Nanobody design against a bacterial cysteine-rich CPCC domain protein

The target is a bacterial cysteine-rich CPCC domain-containing protein: MLVSSILNSEVMMVRYTCPCCGYQTLEEEPPGTYDICRICFWENDGVQFDDPDYEGGANTVSLRQAQQNYIQFGASERLFCDDVRKPNKHDRKDPDWRPFSSKLT

The starting nanobody, numbered sequentially along its chain, is: QVQLVESGGGLVQPGGSLRLSCVASGFFDDNYISNWFRQAPGKEREFVAGVTKDGRYTYYADSVKGRFTVSRDDAKNTVYLQMNSLKPEDTGVYYCKRTDLGALLELWGQGTQVTVSS

A model of the two together, with the target as the first chain:
Amino acid sequence: MLVSSILNSEVMMVRYTCPCCGYQTLEEEPPGTYDICRICFWENDGVQFDDPDYEGGANTVSLRQAQQNYIQFGASERLFCDDVRKPNKHDRKDPDWRPFSSKLT
Amino acid sequence: QVQLVESGGGLVQPGGSLRLSCVASGFFDDNYISNWFRQAPGKEREFVAGVTKDGRYTYYADSVKGRFTVSRDDAKNTVYLQMNSLKPEDTGVYYCKRTDLGALLELWGQGTQVTVSS
């Protein structure tokens, strides 16, 4: 019963949407927490969250580019491809999340 | 068990230099990324510099580019931040962070104070 109660508590904890991949993996609400999404390895940098094209933050690419990278090869940055994991049935994707469109022109 | 310890902070005049060290005590494999952050009083913690897992890429906040250099020495389990041409706006507590990519274990150091003042 205690183990079951602890597990139910953890299942009910709020997880926040990763802005890169849309899965609810973050323990703290964006922006500005610097925690890392366990699926795509985006590091939650508040400046890059507020300006999706900013490249001078904790991630080597902008948020917009990281979203395209995730679509293309499953990680926020190419250097993480051998370290990330694919989402599984226990991962929850935010139904309201949408990636940014690619930049025009 | 595994801890990060920053050192090398202190009081320095504008234009001076400091080298911060972030030593991992205990076992820590080479498959990690490491970042430096800083926090001035009353402000949010901000990214300063990072180094990727093979040490090939280093990257910097715009405010420190050309003045700061991050490096890693895996034989000593240490990541360094060389800070040159220091300015009063560089004042703050500097934190190192490491992320073990295999287990996705994130560790933060306790911070070291850097004060740039006349």
């Amino acid at each position: 019963m205690l183990v079951s109660s602890i597990l139910n508590s953890e299942v009910m904890m709020v997880r926040y949407t990763c802005p890169c991949c849309g899965y609810q993996t973050l323990e703290e609400e964006p922006p500005g927490t610097y925690d890392i999404c366990r699926i795509c390895f985006w590091e939650n940098d508040g400046v890059q969250f507020d300006d999706p094209d900013y490249e001078g933050g904790a991630n080597t690419v902008s948020l917009r580019q990281a979203q395209q990278n995730y679509i293309q090869f499953g990680a926020s940055e190419r250097l993480f491809c051998d370290d990330v994991r694919k989402p599984n049935k226990h991962d929850r994707k935010d139904p309201d999340w949408r990636p940014f469109s690619s930049k025009l022109t | 068990q595994v801890q990060l310890v920053e050192s090398g902070g202190g009081l320095v005049q504008p234009g001076g230099s400091l080298r911060l060290s972030c030593v991992a005590s205990g076992f820590f494999d080479d498959n990690y990324i490491s970042n430096w952050f800083r926090q001035a009083p009353g402000k949010e913690r901000e990214f300063v510099a990072g180094v990727t897992k093979d040490g090939r890429y280093t990257y910097y906040a715009d405010s420190v580019k050309g003045r700061f250099t991050v490096s890693r020495d895996d034989a000593k389990n240490t990541v360094y931040l060389q800070m040159n041409s220091l300015k009063p706006e560089d004042t703050g507590v500097y934190y190192c962070k490491r992320t073990d990519l295999g287990a996705l274990l994130e560790l933060w150091g306790q911070g070291t104070q850097v004060t740039v003042s006349s």

All structures and binding effects here are computed rather than measured, so they could be mistaken.

Round 1. The swaps are N31L+T52N+Y59M+L101E. The binder's Asn31 hydrogen-bonds to target Asp83, Thr52 rests on target Leu79, Tyr59 lies against target Ala58 and Thr60, and Leu101 covers target Phe41, Phe80 and Asp83. With these swaps, the binder is predicted to grip far more loosely than the starting design. No reliable pose emerges, though a glutamate beside aromatic rings and an aspartate is one plausible problem.

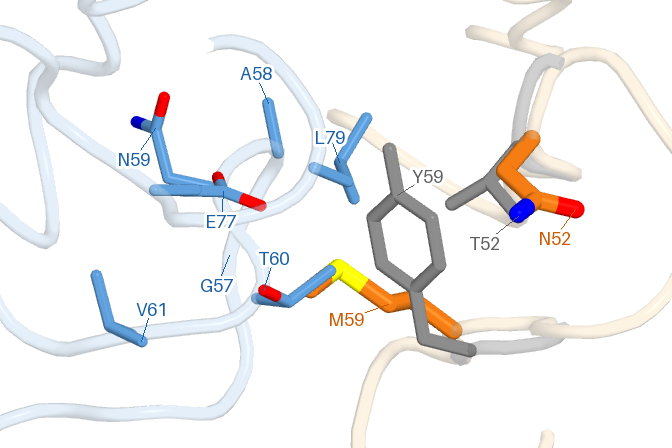
Y59M and T52N overlaid on the earlier pose near target Ala58, Thr60 and Leu79, with old side chains gray, new ones orange and target residues blue. Only one of the repeated predictions is pictured each time, with dashes for its possible hydrogen bonds; only those that persist from model to model count as bonds in the text.

Round 2. Next comes I33F+K53E+K97Q+T99S. Binder Ile33 touches target Phe80, and Thr99 touches target Ile36. Lys53 and Lys97 form salt bridges with target Asp83 and Glu43, respectively. Once this variant is adopted, the binder is expected to bind much more weakly. Its position is uncertain, but removing positive charges that face acidic residues probably hurts.

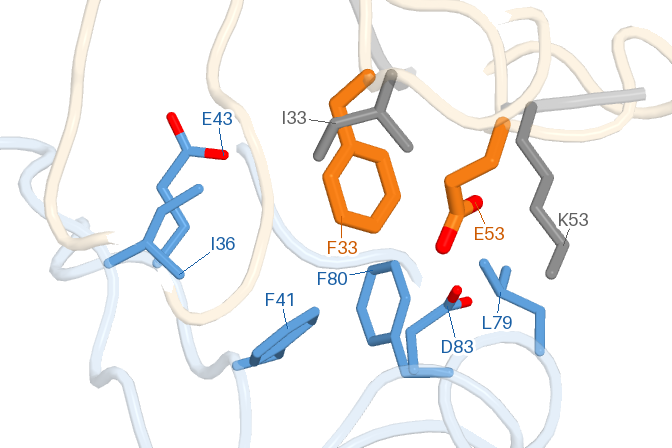
I33F and K53E overlaid on the earlier pose near target Phe80 and Asp83.

Round 3. N31E+T52V+T99D+L101G changes the binder residues that meet target Asp83, Leu79, Ile36 and the Phe41/Phe80 pair. Here's the takeaway: predicted binding deteriorates sharply. There is no dependable structure to inspect. Glu31 might repel target Asp83, and Gly101 has no side chain to cover the rings.

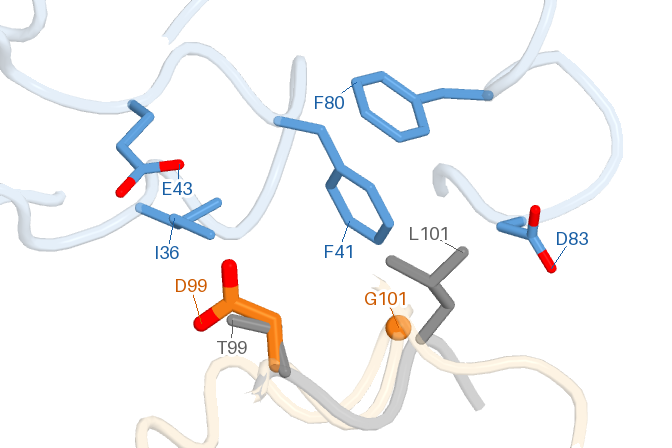
L101G and T99D overlaid on the earlier pose near target Ile36, Phe41 and Phe80.

Round 4. K97W+L101T+L104E+E106G reworks CDR3, the third binding loop. Here Lys97 bonds to target Glu43 and the Tyr34 backbone, Leu101 and Leu104 share target Phe41, and Glu106 leans on target Ile36. The resulting grip is modelled as far looser. The binder finds no convincing placement, perhaps because it gives up a salt bridge and nonpolar packing together.

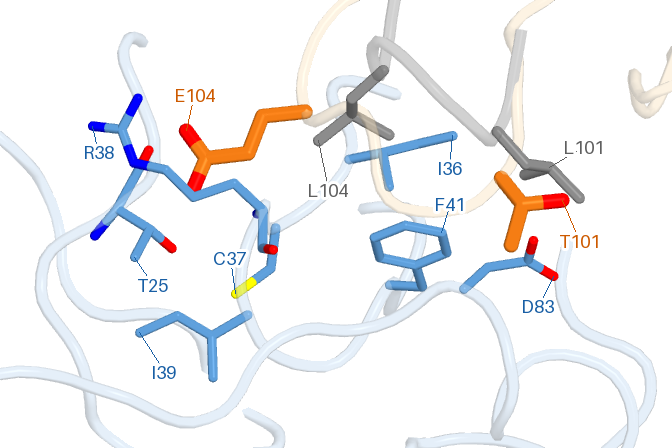
L104E and L101T overlaid on the earlier pose near target Arg38, Phe41 and Asp83.

Round 5. In I33F+T52G+Y59R+L101H, the outgoing Ile33, Thr52 and Leu101 sit around target Leu79 and Phe80, while Tyr59 hydrogen-bonds to the backbone of target Ala58. This variant is predicted to bind much more loosely. Without a trustworthy pose, no single swap can take the blame.

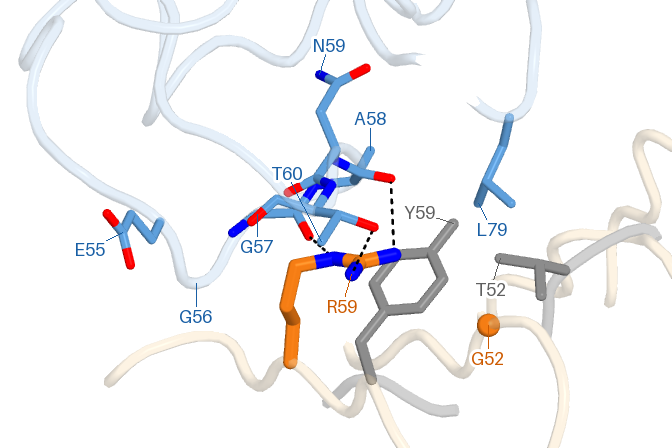
Y59R and T52G near target Ala58, Asn59, Thr60 and Leu79.

Round 6. N31F+L104G replaces the asparagine bonded to target Asp83 and the leucine lying on target Arg38 and Phe41. Computed binding falls steeply. The pose is unresolved, but the chemistry suggests a cost: phenylalanine cannot make that side-chain hydrogen bond, and glycine cannot fill leucine's space.

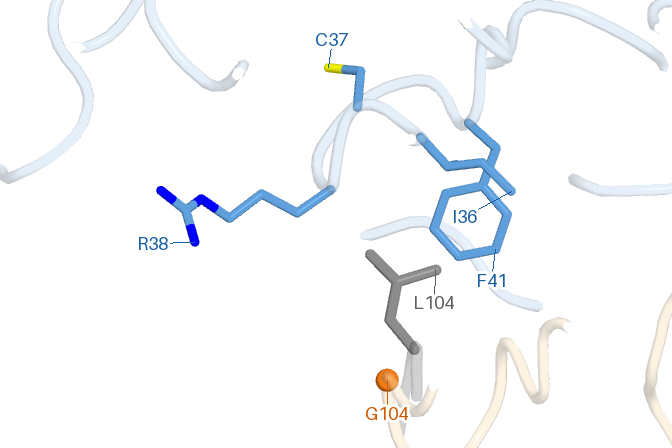
L104G overlaid on the earlier pose near target Arg38 and Phe41.

Round 7. The pair is T52M+G55D, both in CDR2. Thr52 touches target Leu79, while Gly55 has no lasting contact. Once both are made, the binder is expected to grip more tightly. Met52 reaches target Phe80 as well as Leu79, and binder Tyr57 settles onto Leu79 too. A longer nonpolar side chain likely suits this greasy patch, although Asp55, still without a steady partner, could help indirectly. This becomes the best design so far.

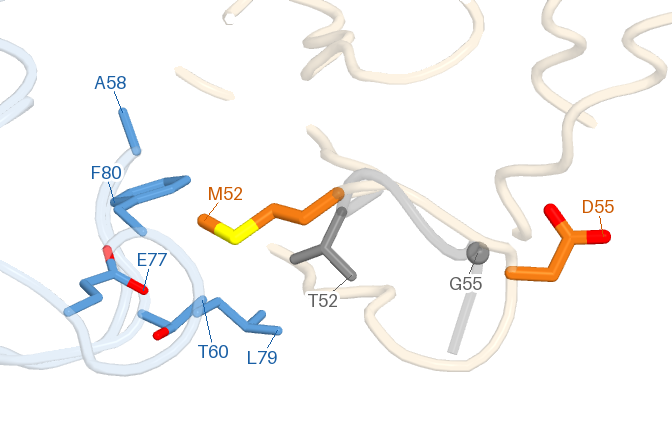
T52M and G55D near target Leu79 and Phe80.

Round 8. T99S+L104F alters the threonine on target Ile36 and the leucine on target Arg38 and Phe41. The variant is predicted to bind about as well as the best design so far. Ser99 only grazes target Ile36, while Phe104 spreads across target Ile36, Cys37, Arg38 and Phe41. The loss and gain may cancel, and neither swap is kept.

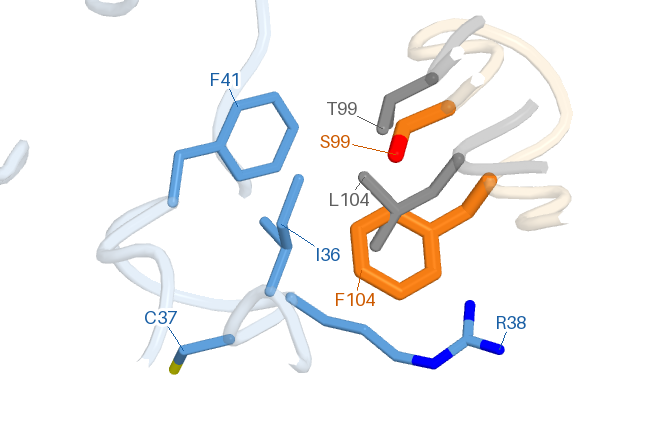
L104F and T99S near target Ile36, Cys37, Arg38 and Phe41.

Round 9. N31D+I33T+L101F+L104I changes Asn31, bonded to target Asp83, and the nonpolar side chains covering target Phe41 and Phe80. The takeaway is that predicted binding deteriorates badly. No credible pose forms. One suspect is Asp31, which turns a hydrogen-bond donor into a negative charge facing another.

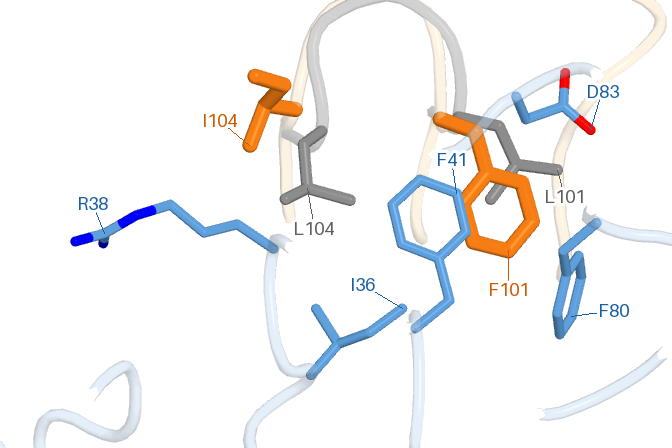
L101F and L104I overlaid on the earlier pose near target Arg38, Phe41 and Phe80.

Round 10. Now comes I33R+M52L+L101P+G102A. Ile33 touches target Phe80, Met52 covers target Leu79 and Phe80, Leu101 meets target Phe41, Phe80 and Asp83, and Gly102 has no steady partner. With these swaps, the modelled grip is tighter than that of the best design so far.

Arg33 forms salt bridges with target Glu43 and Glu77, lies against target Phe41 and hydrogen-bonds to its backbone. Leu52 adds target Thr60, Pro101 keeps the leucine's partners, and Ala102 brushes target Asp83. Binder Asn35 gains a bond to the target's Ala58 backbone, while binder Tyr59 and Asp62 lose hydrogen bonds. Placing a positive charge between glutamates is an appealing explanation, but the swaps are not tested separately. All four carry forward.

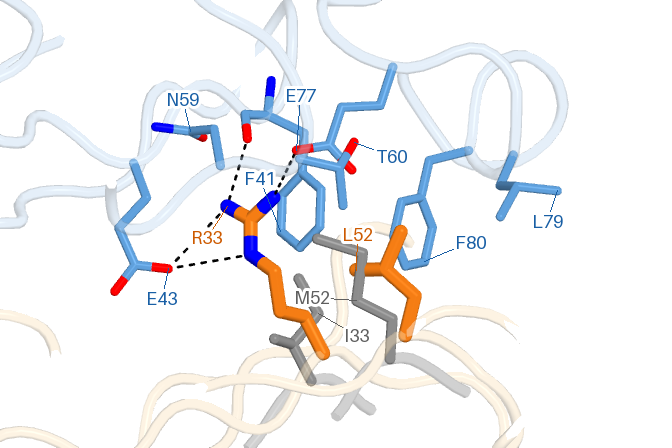
I33R and M52L near target Phe41, Glu43, Glu77, Leu79 and Phe80.

Round 11. L52F+P101I replaces the leucine on target Thr60, Leu79 and Phe80 and the proline on target Phe41, Phe80 and Asp83. This variant is expected to bind more loosely. Phe52 loses target Thr60, Ile101 loses target Phe80, and binder Arg33 lets go of target Phe41. The larger side chains may fit less snugly and displace their neighbors.

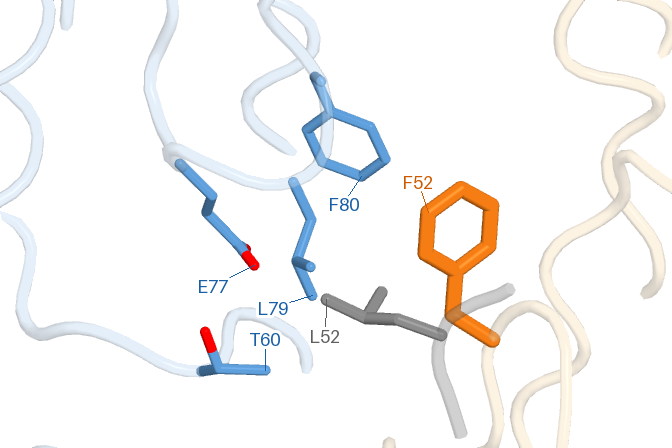
L52F near target Thr60, Leu79 and Phe80.

Round 12. The swaps are Y32F+L52R+K97R+E106F. Tyr32 skims target Phe80, Leu52 sits on target Thr60, Leu79 and Phe80, Lys97 bonds to target Tyr34 and Glu43, and Glu106 skims target Tyr34 and Ile36. Predicted binding deteriorates greatly. Phe32 gains packing, Arg52 pairs with target Glu77, and Arg97 keeps the lysine's bonds. However, binder Asn31 and Asn35 lose their hydrogen bonds to target Asp83 and Ala58, so the new contacts may come at the expense of overall fit.

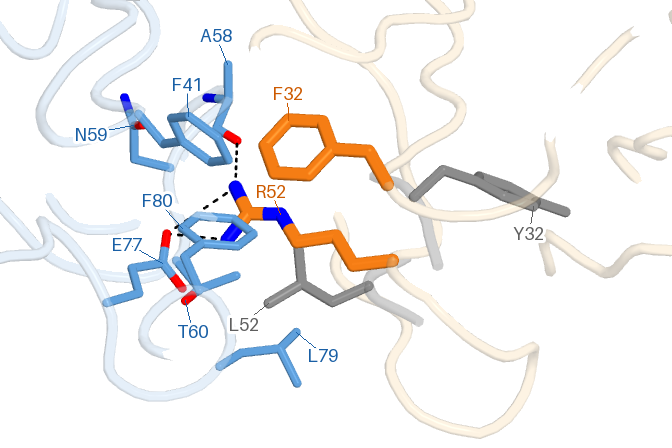
L52R and Y32F near target Phe41, Glu77, Leu79 and Phe80.

Round 13. Y57F+K97M changes a tyrosine lightly touching target Leu79 and the lysine bonded to target Glu43 and the Tyr34 backbone. Once these are made, the binder is predicted to grip more loosely. It adopts a different pose, with Phe57 on target Ile36, Arg38 and Phe41 and Met97 lacking any stable contact. Methionine cannot form lysine's salt bridge, which likely helps anchor the earlier orientation.

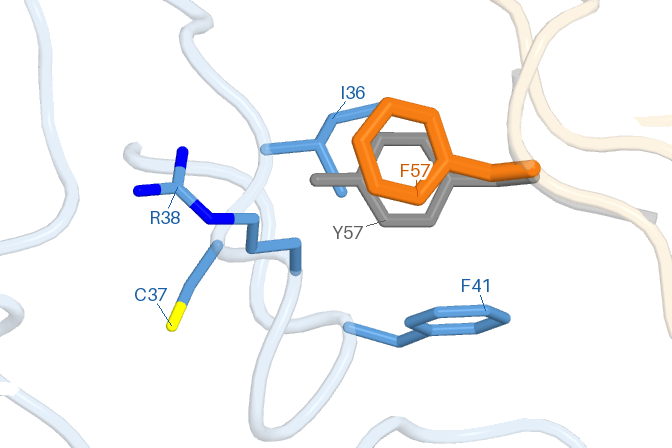
Y57F near target Ile36, Arg38 and Phe41, with the old binder overlaid on the new pose.

Round 14. N31Y+Y59S replaces the asparagine bonded to target Asp83 and the tyrosine spanning target Ala58, Asn59 and Thr60. The variant is modelled as binding far more weakly. Tyr31 finds no steady partner, although binder Tyr32 takes over the bond to target Asp83. Ser59 bonds to the target's Gly57 backbone but packs only on Thr60. The small serine probably cannot replace a ring's coverage of this loop.

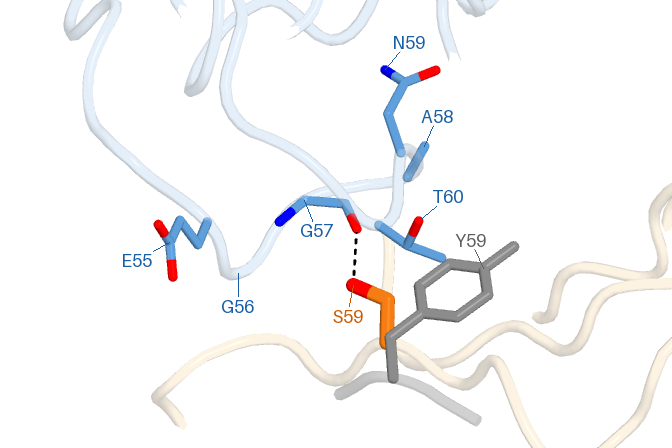
Y59S near target Gly57, Ala58, Asn59 and Thr60.

Round 15. In D54G+T99S, binder Asp54 has no lasting contact, and Thr99 touches target Ile36 and Phe41. The takeaway: predicted binding improves. Ser99 keeps target Phe41, binder Glu106 packs onto target Ile36, and Gly54 stays out of contact. The contacts explain little here, though removing a negative charge near an acidic surface, or freeing the loop, could help. This is the new best design so far.

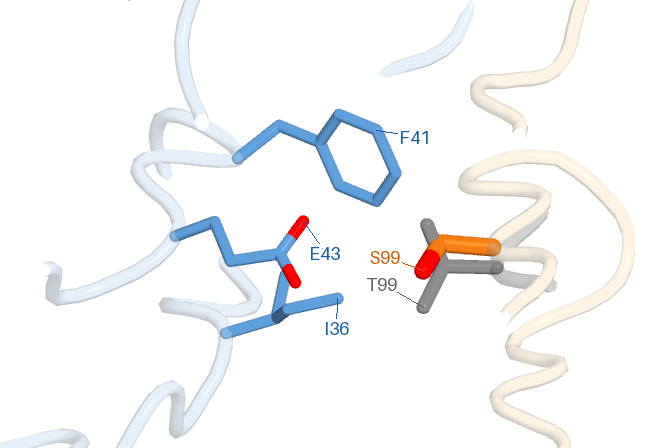
T99S near target Ile36, Phe41 and Glu43.

Round 16. Next is Y32H+Y59R+D100E+P101V. Tyr32 and Asp100 graze target Phe80 and Phe41, respectively. Tyr59 rests on target Asn59 and Thr60, and Pro101 on target Phe41, Phe80 and Asp83. With these swaps, the expected grip is far looser. Arg59 bonds to the backbone of target Glu55 and Asn59, and Val101 adds target Val84. Yet binder Asn31 slips off target Leu79 and Phe80, and Leu52 off target Thr60, which may outweigh those gains.

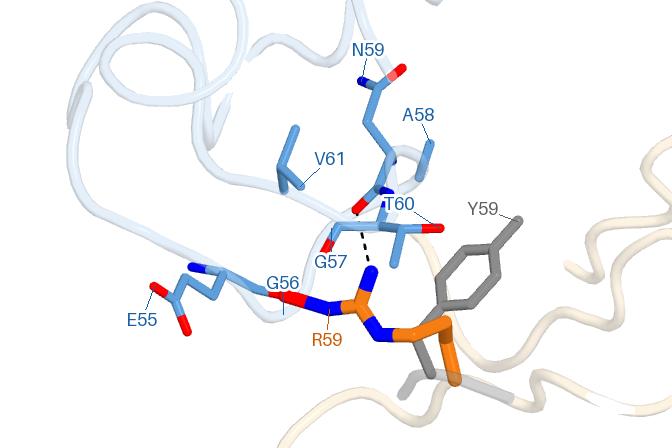
Y59R near target Glu55, Asn59 and Thr60.

Round 17. N31Y+N35K changes two asparagines. Asn31 touches target Leu79 and Phe80 and bonds to target Asp83, while Asn35 bonds to target Glu43 and the Ala58 backbone. This variant is predicted to bind much more loosely. Tyr31 again has no steady contact. Lys35 forms a salt bridge with target Glu43, but binder Arg33 loses its bridge to target Glu77. With Arg33 and Lys97 already pairing with Glu43, another positive charge may crowd the site.

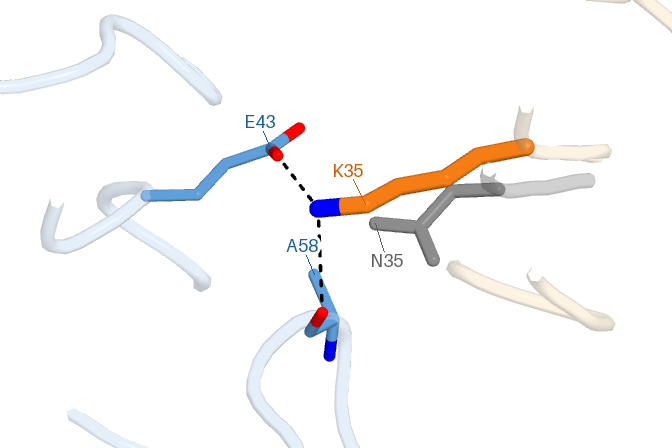
N35K near target Glu43 and Ala58.

Round 18. L52Y+S99D replaces the leucine on target Thr60, Leu79 and Phe80 and the serine on target Phe41. Computed binding deteriorates sharply. Asp99 pairs with target Arg38 and Tyr52 bonds to target Asp83, while binder Asn31 loses its hold on target Leu79, Phe80 and Asp83. The bulky tyrosine seems to displace a well-placed neighbor.

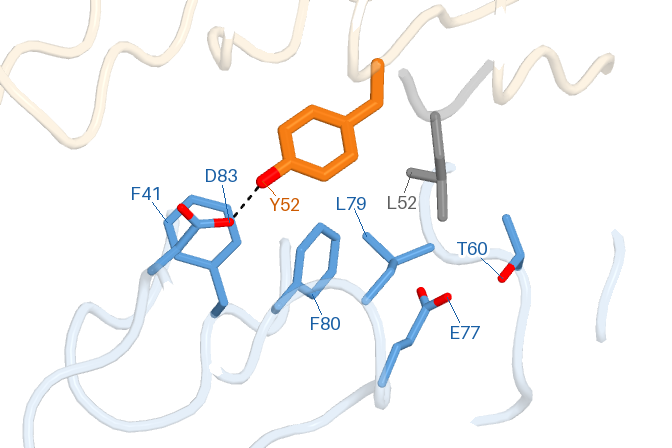
L52Y near target Leu79, Phe80 and Asp83.

Round 19. The swaps are N31D+R33I+K97R+E106P. Asn31 bonds to target Asp83, Arg33 to target Glu43 and Glu77, and Lys97 to target Glu43 and Tyr34, while Glu106 rests on target Ile36. Once they are made, the binder is predicted to grip far more loosely. No reliable pose remains. Losing Arg33's charge while adding an acid beside target Asp83 is a likely cause.

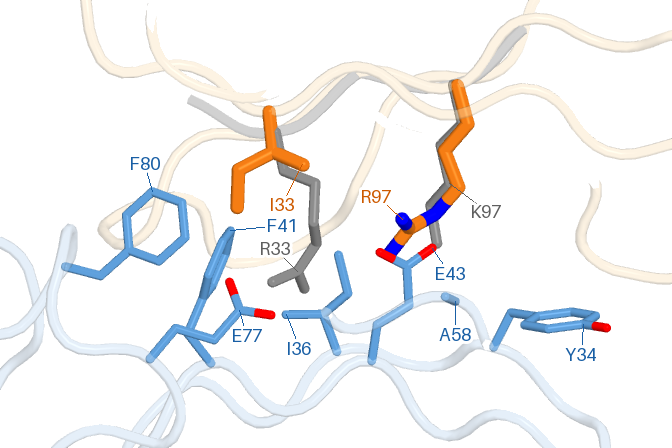
R33I and K97R overlaid on the earlier pose near target Tyr34, Glu43 and Glu77.

The best design overall comes from round 15 and carries I33R+T52L+D54G+G55D+T99S+L101P+G102A. It is predicted to bind far better than the start, with a confidently modelled interface. Its sequence is: QVQLVESGGGLVQPGGSLRLSCVASGFFDDNYRSNWFRQAPGKEREFVAGVLKGDRYTYYADSVKGRFTVSRDDAKNTVYLQMNSLKPEDTGVYYCKRSDPAALLELWGQGTQVTVSS

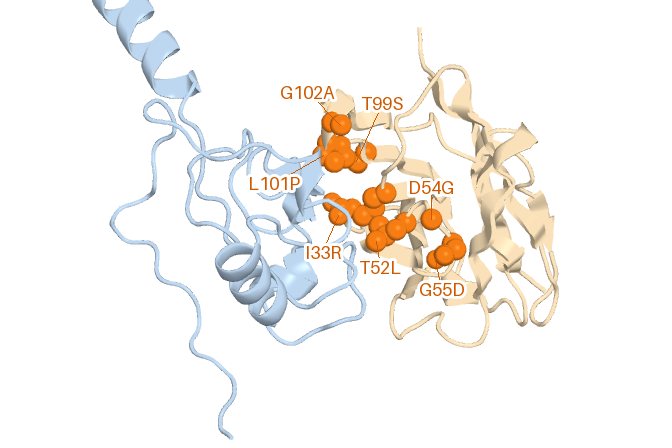
The whole final complex, with the target pale blue, the binder pale orange and the changed side chains as orange spheres.

So what does this target want? Since the swaps come in groups, the lessons for individual positions are inferences. The predictions favor positive charge placed at the target's glutamates: binder Arg33 reaching Glu43 and Glu77, and Lys97 reaching Glu43 and the Tyr34 backbone. They also favor small, neutral hydrogen-bonding residues, with Asn31 at target Asp83 and Asn35 at target Glu43 and Ala58. Every variant that replaces Asn31 or Lys97 is predicted to bind less well.

Around target Phe41, Leu79 and Phe80, the predictions favor modestly sized nonpolar side chains: leucine or methionine at binder position 52 and proline at 101, with small residues at 99 and 102. Binder Tyr59 supplies a ring against the target's loop at Asn59 and Thr60. The unchanged framework residues Phe37, Arg45 and Phe47 hold target Tyr34, and Asp62 meets target Tyr54.

The predictions argue against acids at binder positions 31, 99 and 101, aromatic rings at 31 and 52, and extra positive charge at 35, 52 or 59. Above all, they discourage buying a new salt bridge or hydrogen bond at the cost of contacts that neighboring residues already make.